Researcher: The surface this nanobody covers, on a rhodanese-like domain-containing protein from Lacticaseibacillus, combines a loop near the N-terminus, neighbouring strands and parts of two helices.

The target sequence is MTRRYKQYGGEIDGAQFEETMRKAQVIDLRESRDFHKSHVMGARNVPYSQFKEKIVGLRKDLPIYMYDMTGAVSLRAARRFQKAGFTQIYWLKNGFDQWSGKTKSDRH

The starting nanobody is QVQLQESGGGLVQPGGSLRLSCAASGSLSSINLVGWYRQPPGKQREWVATIFNNGFIAYADSVKGRFAISRDNAKNTVYLQMNDLKPEDTAVYYCNAFKGLTPSWGQGTQVTVSS

A model of the two together, with the target as the first chain:
Amino acid sequence: MTRRYKQYGGEIDGAQFEETMRKAQVIDLRESRDFHKSHVMGARNVPYSQFKEKIVGLRKDLPIYMYDMTGAVSLRAARRFQKAGFTQIYWLKNGFDQWSGKTKSDRH
Amino acid sequence: QVQLQESGGGLVQPGGSLRLSCAASGSLSSINLVGWYRQPPGKQREWVATIFNNGFIAYADSVKGRFAISRDNAKNTVYLQMNDLKPEDTAVYYCNAFKGLTPSWGQGTQVTVSS
Repeated sequence: MTRRYKQYGGEIDGAQFEETMRKAQVIDLRESRDFHKSHVMGARNVPYSQFKEKIVGLRKDLPIYMYDMTGAVSLRAARRFQKAGFTQIYWLKNGFDQWSGKTKSDRH
Repeated sequence: QVQLQESGGGLVQPGGSLRLSCAASGSLSSINLVGWYRQPPGKQREWVATIFNNGFIAYADSVKGRFAISRDNAKNTVYLQMNDLKPEDTAVYYCNAFKGLTPSWGQGTQVTVSS
């Protein structure tokens, strides 16, 4: 049995994501333009196009809570996190498009 | 492969209590989190409570203060203690867990709170 199978995760709905995200590293997989317009409060931008470079420095002992726009790339990103040694990996059902929680904009 | 079986549902009067069990056929120590969900009649399945392997616990707002989730690793079982039950709690209750990145769901147990 390898560590890659002990603790993983999956798709969680918005209510669960919102209620538990405070204990996690919240990751926005969208491109920086979309992130700066509006993102989940407390999210860090890790564009999927820059995944390898941008995951440096993330803590492997804390859960990853990630989202994209619609959920379309989240499983693929989850597999990449798993291969990178992360063991607690969750993503937002239906992505940011359906998010009803708090948001932030980085526009000045 | 993890298999999940819910039990403990039934008919209860408003204000009553039930304890649901989610028994796993595989080891819970390899599972990061276990969640309880419910599907009320004619509605979409909704999240109720989650317990993480590291002991973190969270509840949906509608059940906070009334429901308590707990985990017994020796028995490979997660419990949902439901107190002060209301007609709105009537639903089929499901537990789920993830093996790797794939969800496993139990068959569900019916909880009916009859006024």

How does the binder sit there?

Modeller: Every structure and outcome here is computed rather than measured. Numbering runs sequentially along each chain, with no antibody scheme. CDR1 meets the target's Q7, Y8 and Y90. CDR2 and the framework cover the helix bearing target Q16, E19, T20 and K23. CDR3 lies along target G9 and G10 and reaches the helix bearing L75, A78 and R79. Each round is compared with the parent sequence, the best design so far.

Researcher: What does N53K do in CDR2?

Modeller: It ranks worse. The asparagine only grazes target Q7, and with lysine the binder has no reliable placement. So faint a contact does not explain the setback.

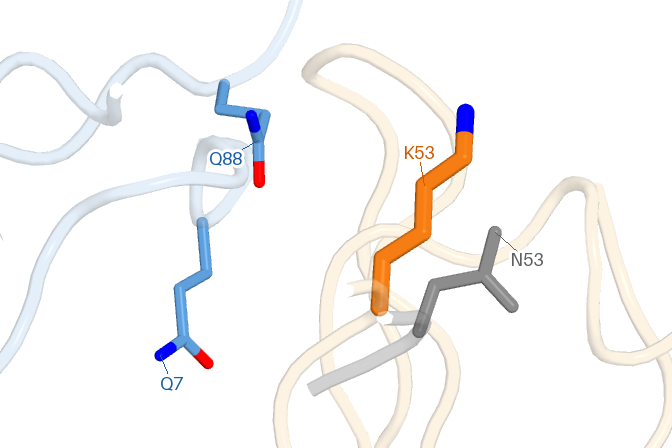
N53K near target Q7 and Q88, with the old side chain gray, the new one orange and target residues blue. These views use one predicted model apiece and draw its polar contacts as dashes; the text counts only contacts that most of the models share.

Researcher: And N54D, next door?

Modeller: That is predicted to be very damaging. N54 just brushes target Q88, and aspartate leaves the binding mode uncertain. The two side chains have similar shapes, so the negative charge may be the trouble.

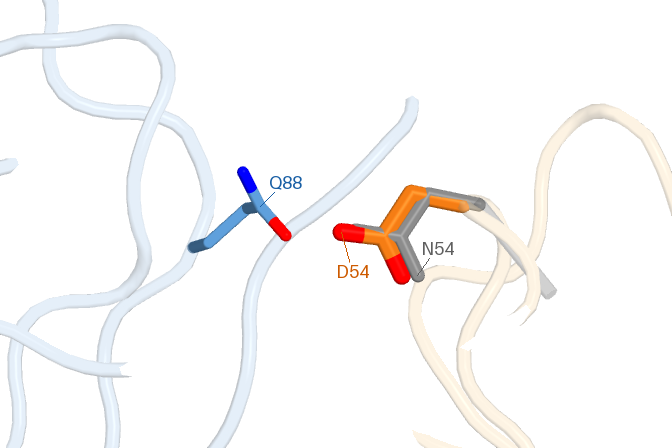
N54D laid onto the parent's pose, beside target Q88.

Researcher: What about N53R?

Modeller: It is predicted to be tolerated, with no real gain. Arginine rests against target Q7, and binder F98 picks up target E11. However, binder N32 loses its hydrogen bond to target Y90, and binder W47 leaves target E19. Positive charge alone therefore seems not to explain the lysine result.

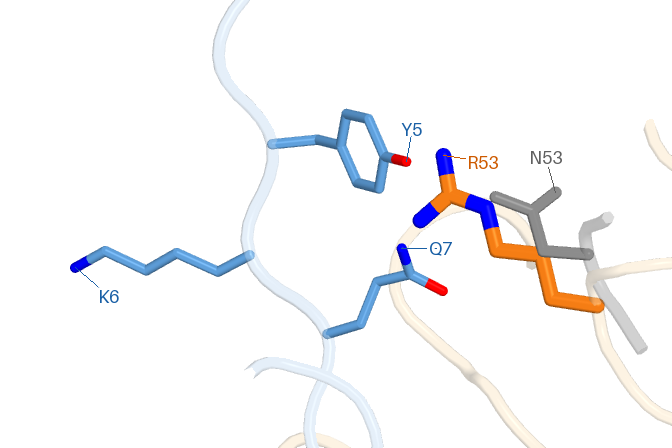
N53R with target Y5, K6 and Q7.

Researcher: How does L33G fare in CDR1?

Modeller: It comes out behind in the prediction. Leucine lies against target Y90, whereas the glycine variant has no dependable pose. Removing the side chain probably uncovers the ring and loosens the loop.

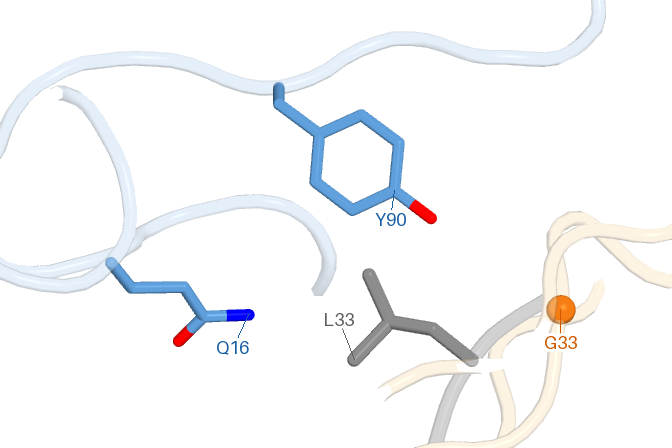
L33G with target Q16 and Y90.

Researcher: What happens with N54S?

Modeller: It is predicted to be harmless, ranking about level. Serine gives up the faint touch on target Q88 and makes no lasting contact. That touch appears dispensable, which supports blaming aspartate's charge.

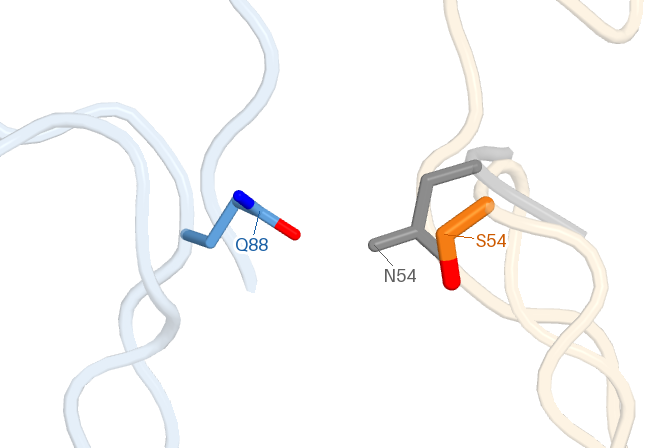
N54S beside target Q88.

Researcher: In CDR3, what does L101E do?

Modeller: It is expected to reduce affinity sharply. Leucine nestles among target Y8, L75, A78 and R79, and glutamate yields no trustworthy complex. Burying a charge in this largely nonpolar patch is probably costly, even with an arginine nearby.

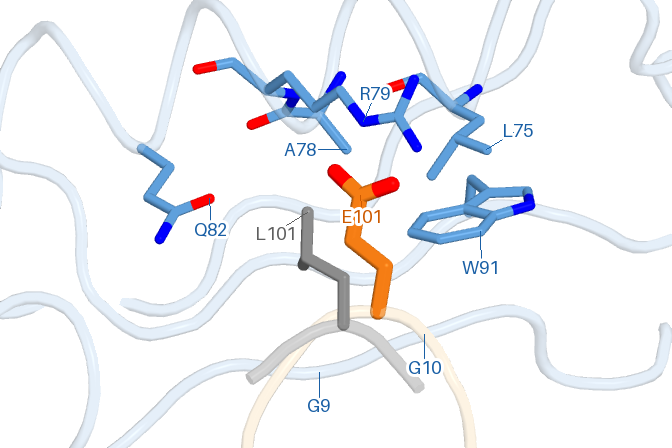
L101E laid onto the parent's pose, near target L75, A78, R79 and W91.

Researcher: And G100R, beside it?

Modeller: Predicted affinity is essentially unchanged. Arginine keeps glycine's backbone hydrogen bond to target G9 and adds packing on target Y8. Binder F98 gains target E11, while binder Y37 and W47 let go of target Q16 and E19, respectively. The gains and losses may cancel.

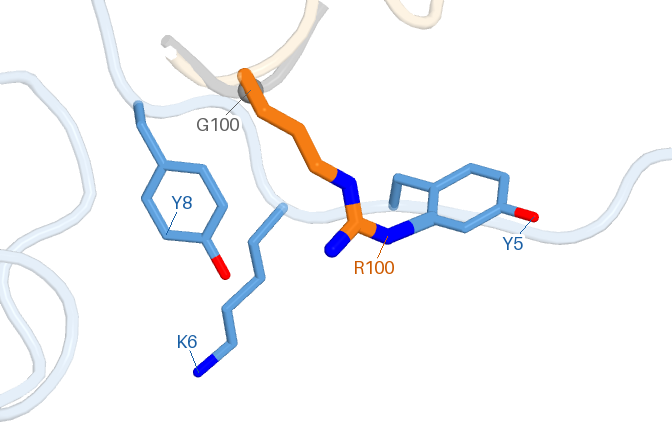
G100R with target Y5, K6 and Y8.

Researcher: What about G100W?

Modeller: This edit is predicted to be harmful. The parent's backbone pairing with target G9 gives way to an uncertain arrangement. Since arginine fits, a rigid, bulky ring may be harder to accommodate than a flexible chain.

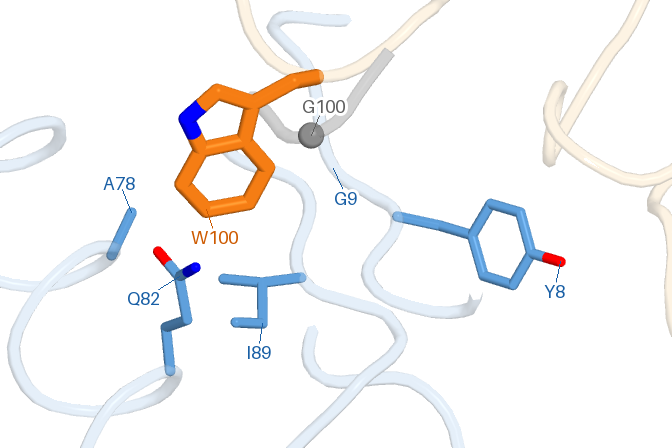
G100W near target Y8, G9, A78 and Q82.

Researcher: How does L101S compare?

Modeller: It ranks far worse, and the binder finds no settled position. Serine is uncharged, but probably too small and polar to replace leucine against target Y8 and the adjacent helix.

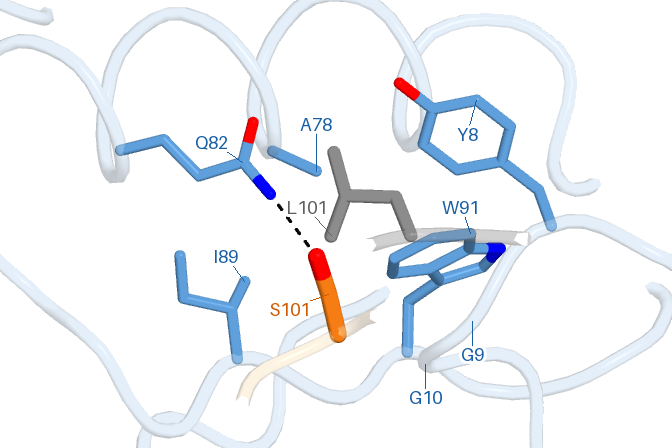
L101S near target Y8, A78, Q82 and W91.

Researcher: What does I31E do in CDR1?

Modeller: It comes out far behind in the prediction. Isoleucine has no persistent target contact, yet glutamate leaves the pose in doubt. The contacts offer no explanation, though I31 might support the loop's shape.

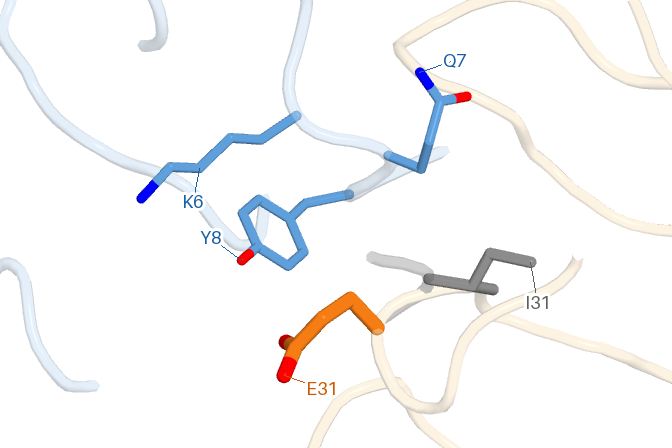
I31E with target K6, Q7 and Y8.

Researcher: And L101M?

Modeller: It is predicted to be severely damaging, with no convincing pose to replace leucine's fit among target Y8, L75, A78 and R79. Methionine is hydrophobic too, so the three edits together suggest that leucine's branched shape matters alongside its nonpolar character.

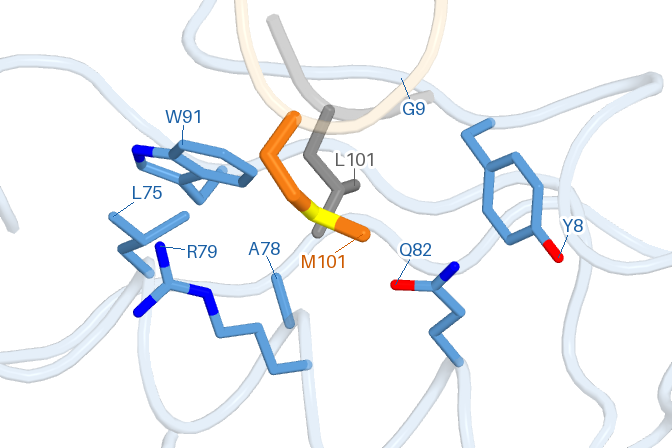
L101M laid onto the parent's pose, near target Y8, L75, A78 and R79.

Researcher: In CDR2, what about F52R?

Modeller: That is expected to reduce affinity greatly. Phenylalanine contacts target T20 and Y90, while the arginine variant cannot be placed with confidence. A charged group probably suits this packing site poorly, especially near target K23.

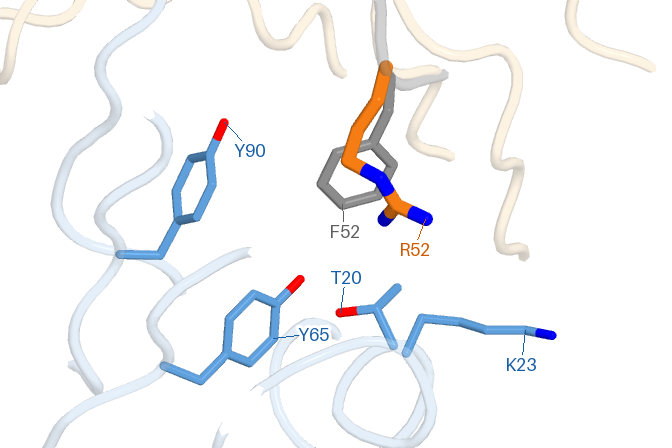
F52R laid onto the parent's pose, among target T20, K23, Y65 and Y90.

Researcher: What does K99Q do in CDR3?

Modeller: It is expected to enhance affinity, and it joins the parent sequence. Lysine has no stable contact, whereas glutamine leans on target Y5. Binder F98 gains target E11 and W91, and binder N32 trades its hydrogen bond to target Y90 for one to the G9 backbone. Removing a positive charge may ease the approach to the target's basic N-terminal stretch.

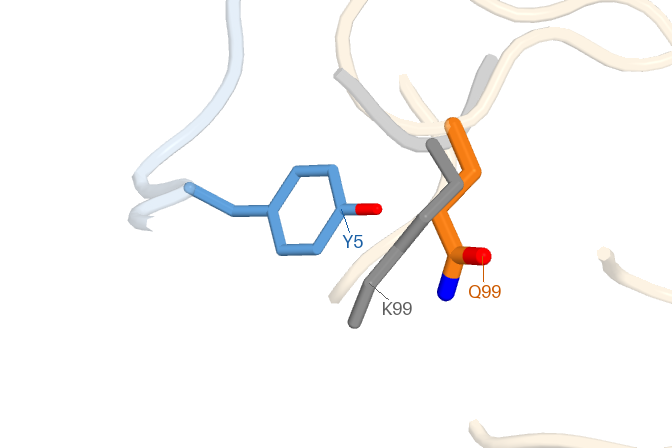
K99Q beside target Y5.

Researcher: How does N32W fare in CDR1?

Modeller: It ranks much worse. Asparagine sits against target Q7 and G9 and hydrogen-bonds to the backbone of target Y8 and G9. With tryptophan, no clear pose emerges. Its double ring may be too large to make up for those bonds.

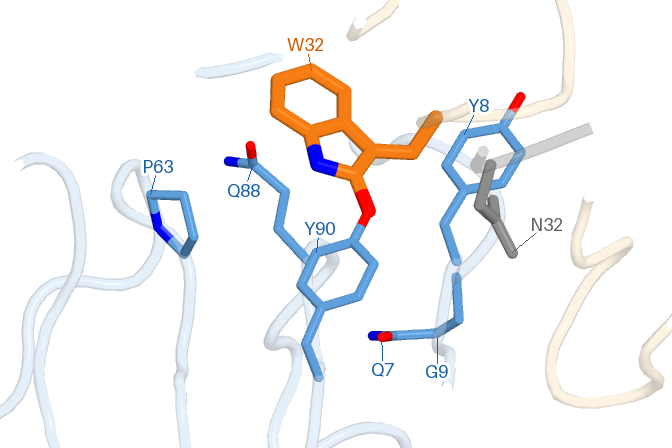
N32W near target Q7, Y8, G9 and Y90.

Researcher: And F98L in CDR3?

Modeller: The prediction puts it far behind. Phenylalanine spreads over target G9, G10, E11 and W91, and leucine leaves the docking unresolved. Glycines expose a flat stretch of backbone, which a ring probably covers better than a branched chain.

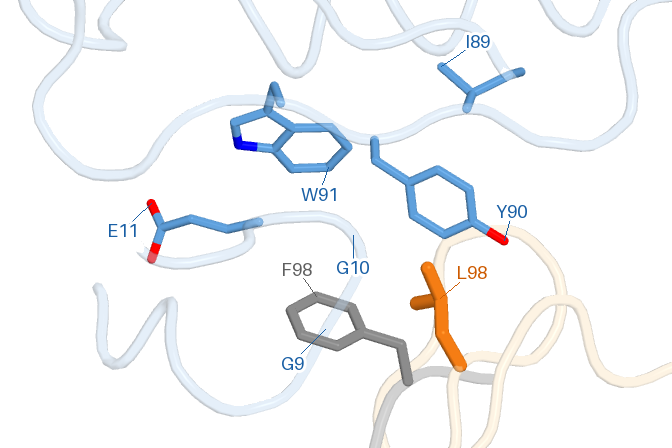
F98L with target G9, G10, E11 and W91.

Researcher: What about T50D in CDR2?

Modeller: It is predicted to be very harmful. Threonine both touches and hydrogen-bonds to target Q16, but aspartate gives no credible pose. It lacks threonine's hydroxyl donor and methyl group, and probably brings charge into a sheltered spot.

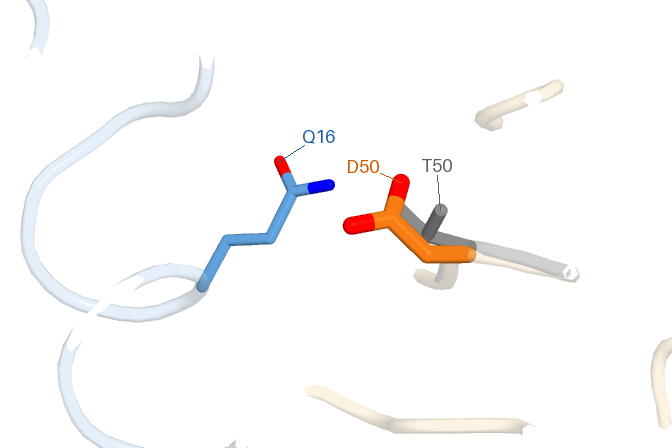
T50D laid onto the parent's pose, beside target Q16.

Researcher: What does F52L do?

Modeller: It is predicted to be advantageous, so the parent sequence now carries K99Q and F52L. Leucine keeps phenylalanine's contact with target Y90 and adds target Q16. Binder L33 reaches target G10, binder F56 meets target Y65, and binder N54 hydrogen-bonds to target Q88. Binder N32 loses its bond to target G9, but binder D61 moves clear of the like-charged target E19. A smaller nonpolar side chain may let the surfaces settle together.

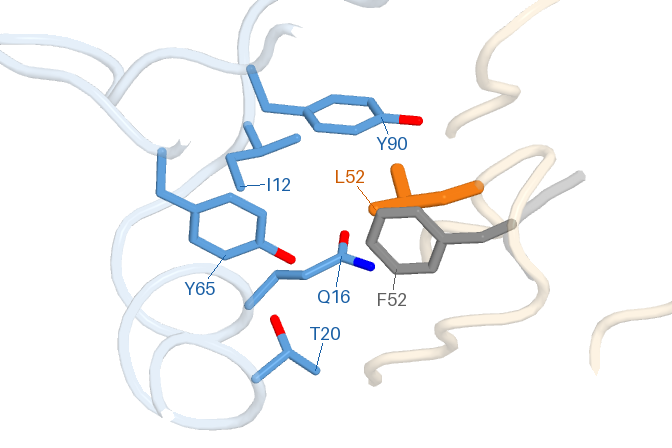
F52L among target I12, Q16, T20, Y65 and Y90.

Researcher: And N32Y?

Modeller: It comes out ahead in the prediction and is kept. The pose shifts: asparagine's contacts with target Q7, Y8 and G9 give way to a backbone hydrogen bond to Q7 and packing on target P63, Q88 and Y90. Binder Y37 now packs against and hydrogen-bonds to target Q16. Binder W47 swaps its packing on target D13 for E19, while binder L33 and T50 lose packing on target G10 and Q16, respectively. Tyrosine's single ring may fit where tryptophan's cannot, although tryptophan appears only in a parent without F52L.

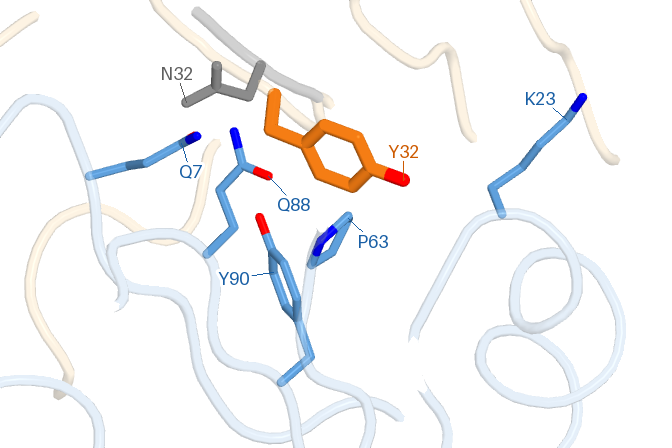
N32Y near target Q7, P63, Q88 and Y90, with the old binder laid onto the new pose.

Researcher: Which design is best overall?

Modeller: The one combining K99Q, F52L and N32Y. It ranks far better than the start, and its predicted interface is confident.

Its sequence is QVQLQESGGGLVQPGGSLRLSCAASGSLSSIYLVGWYRQPPGKQREWVATILNNGFIAYADSVKGRFAISRDNAKNTVYLQMNDLKPEDTAVYYCNAFQGLTPSWGQGTQVTVSS

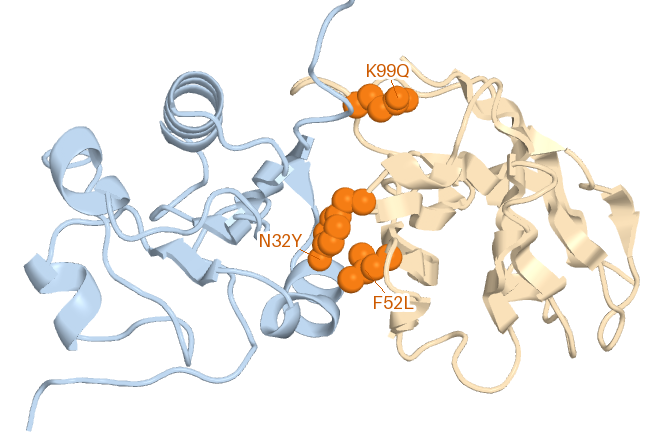
The final complex, with the target pale blue, the binder pale orange and side chains that differ from the start as orange spheres.

Researcher: What does this target want from a binder?

Modeller: The predictions favor an aromatic ring at binder position 98, over target G9, G10, I12 and Y90, and leucine at 101, against target Y8, A78, R79 and W91. The backbones of binder F98 and G100 both hydrogen-bond to target G9. Position 100 accepts glycine or arginine, and neutral glutamine is preferred to lysine at 99.

In CDR1, they favor tyrosine at 32 and leucine at 33, both against target Y90. Along the first target helix they favor hydroxyl groups from binder Y37 and T50 for target Q16, with nonpolar cover from binder W47, L52 and F56. In the final model, binder L52 rests on target K23, and binder D61 is again near target E19, a possible repulsion.

The edits to avoid, on these predictions, are acidic residues at binder positions 31, 50, 54 and 101, arginine at 52, lysine at 53, tryptophan at 32 or 100, and glycine at 33. Even the conservative F98L and L101M are disfavored, suggesting that this surface is particular about shape as well as hydrophobicity.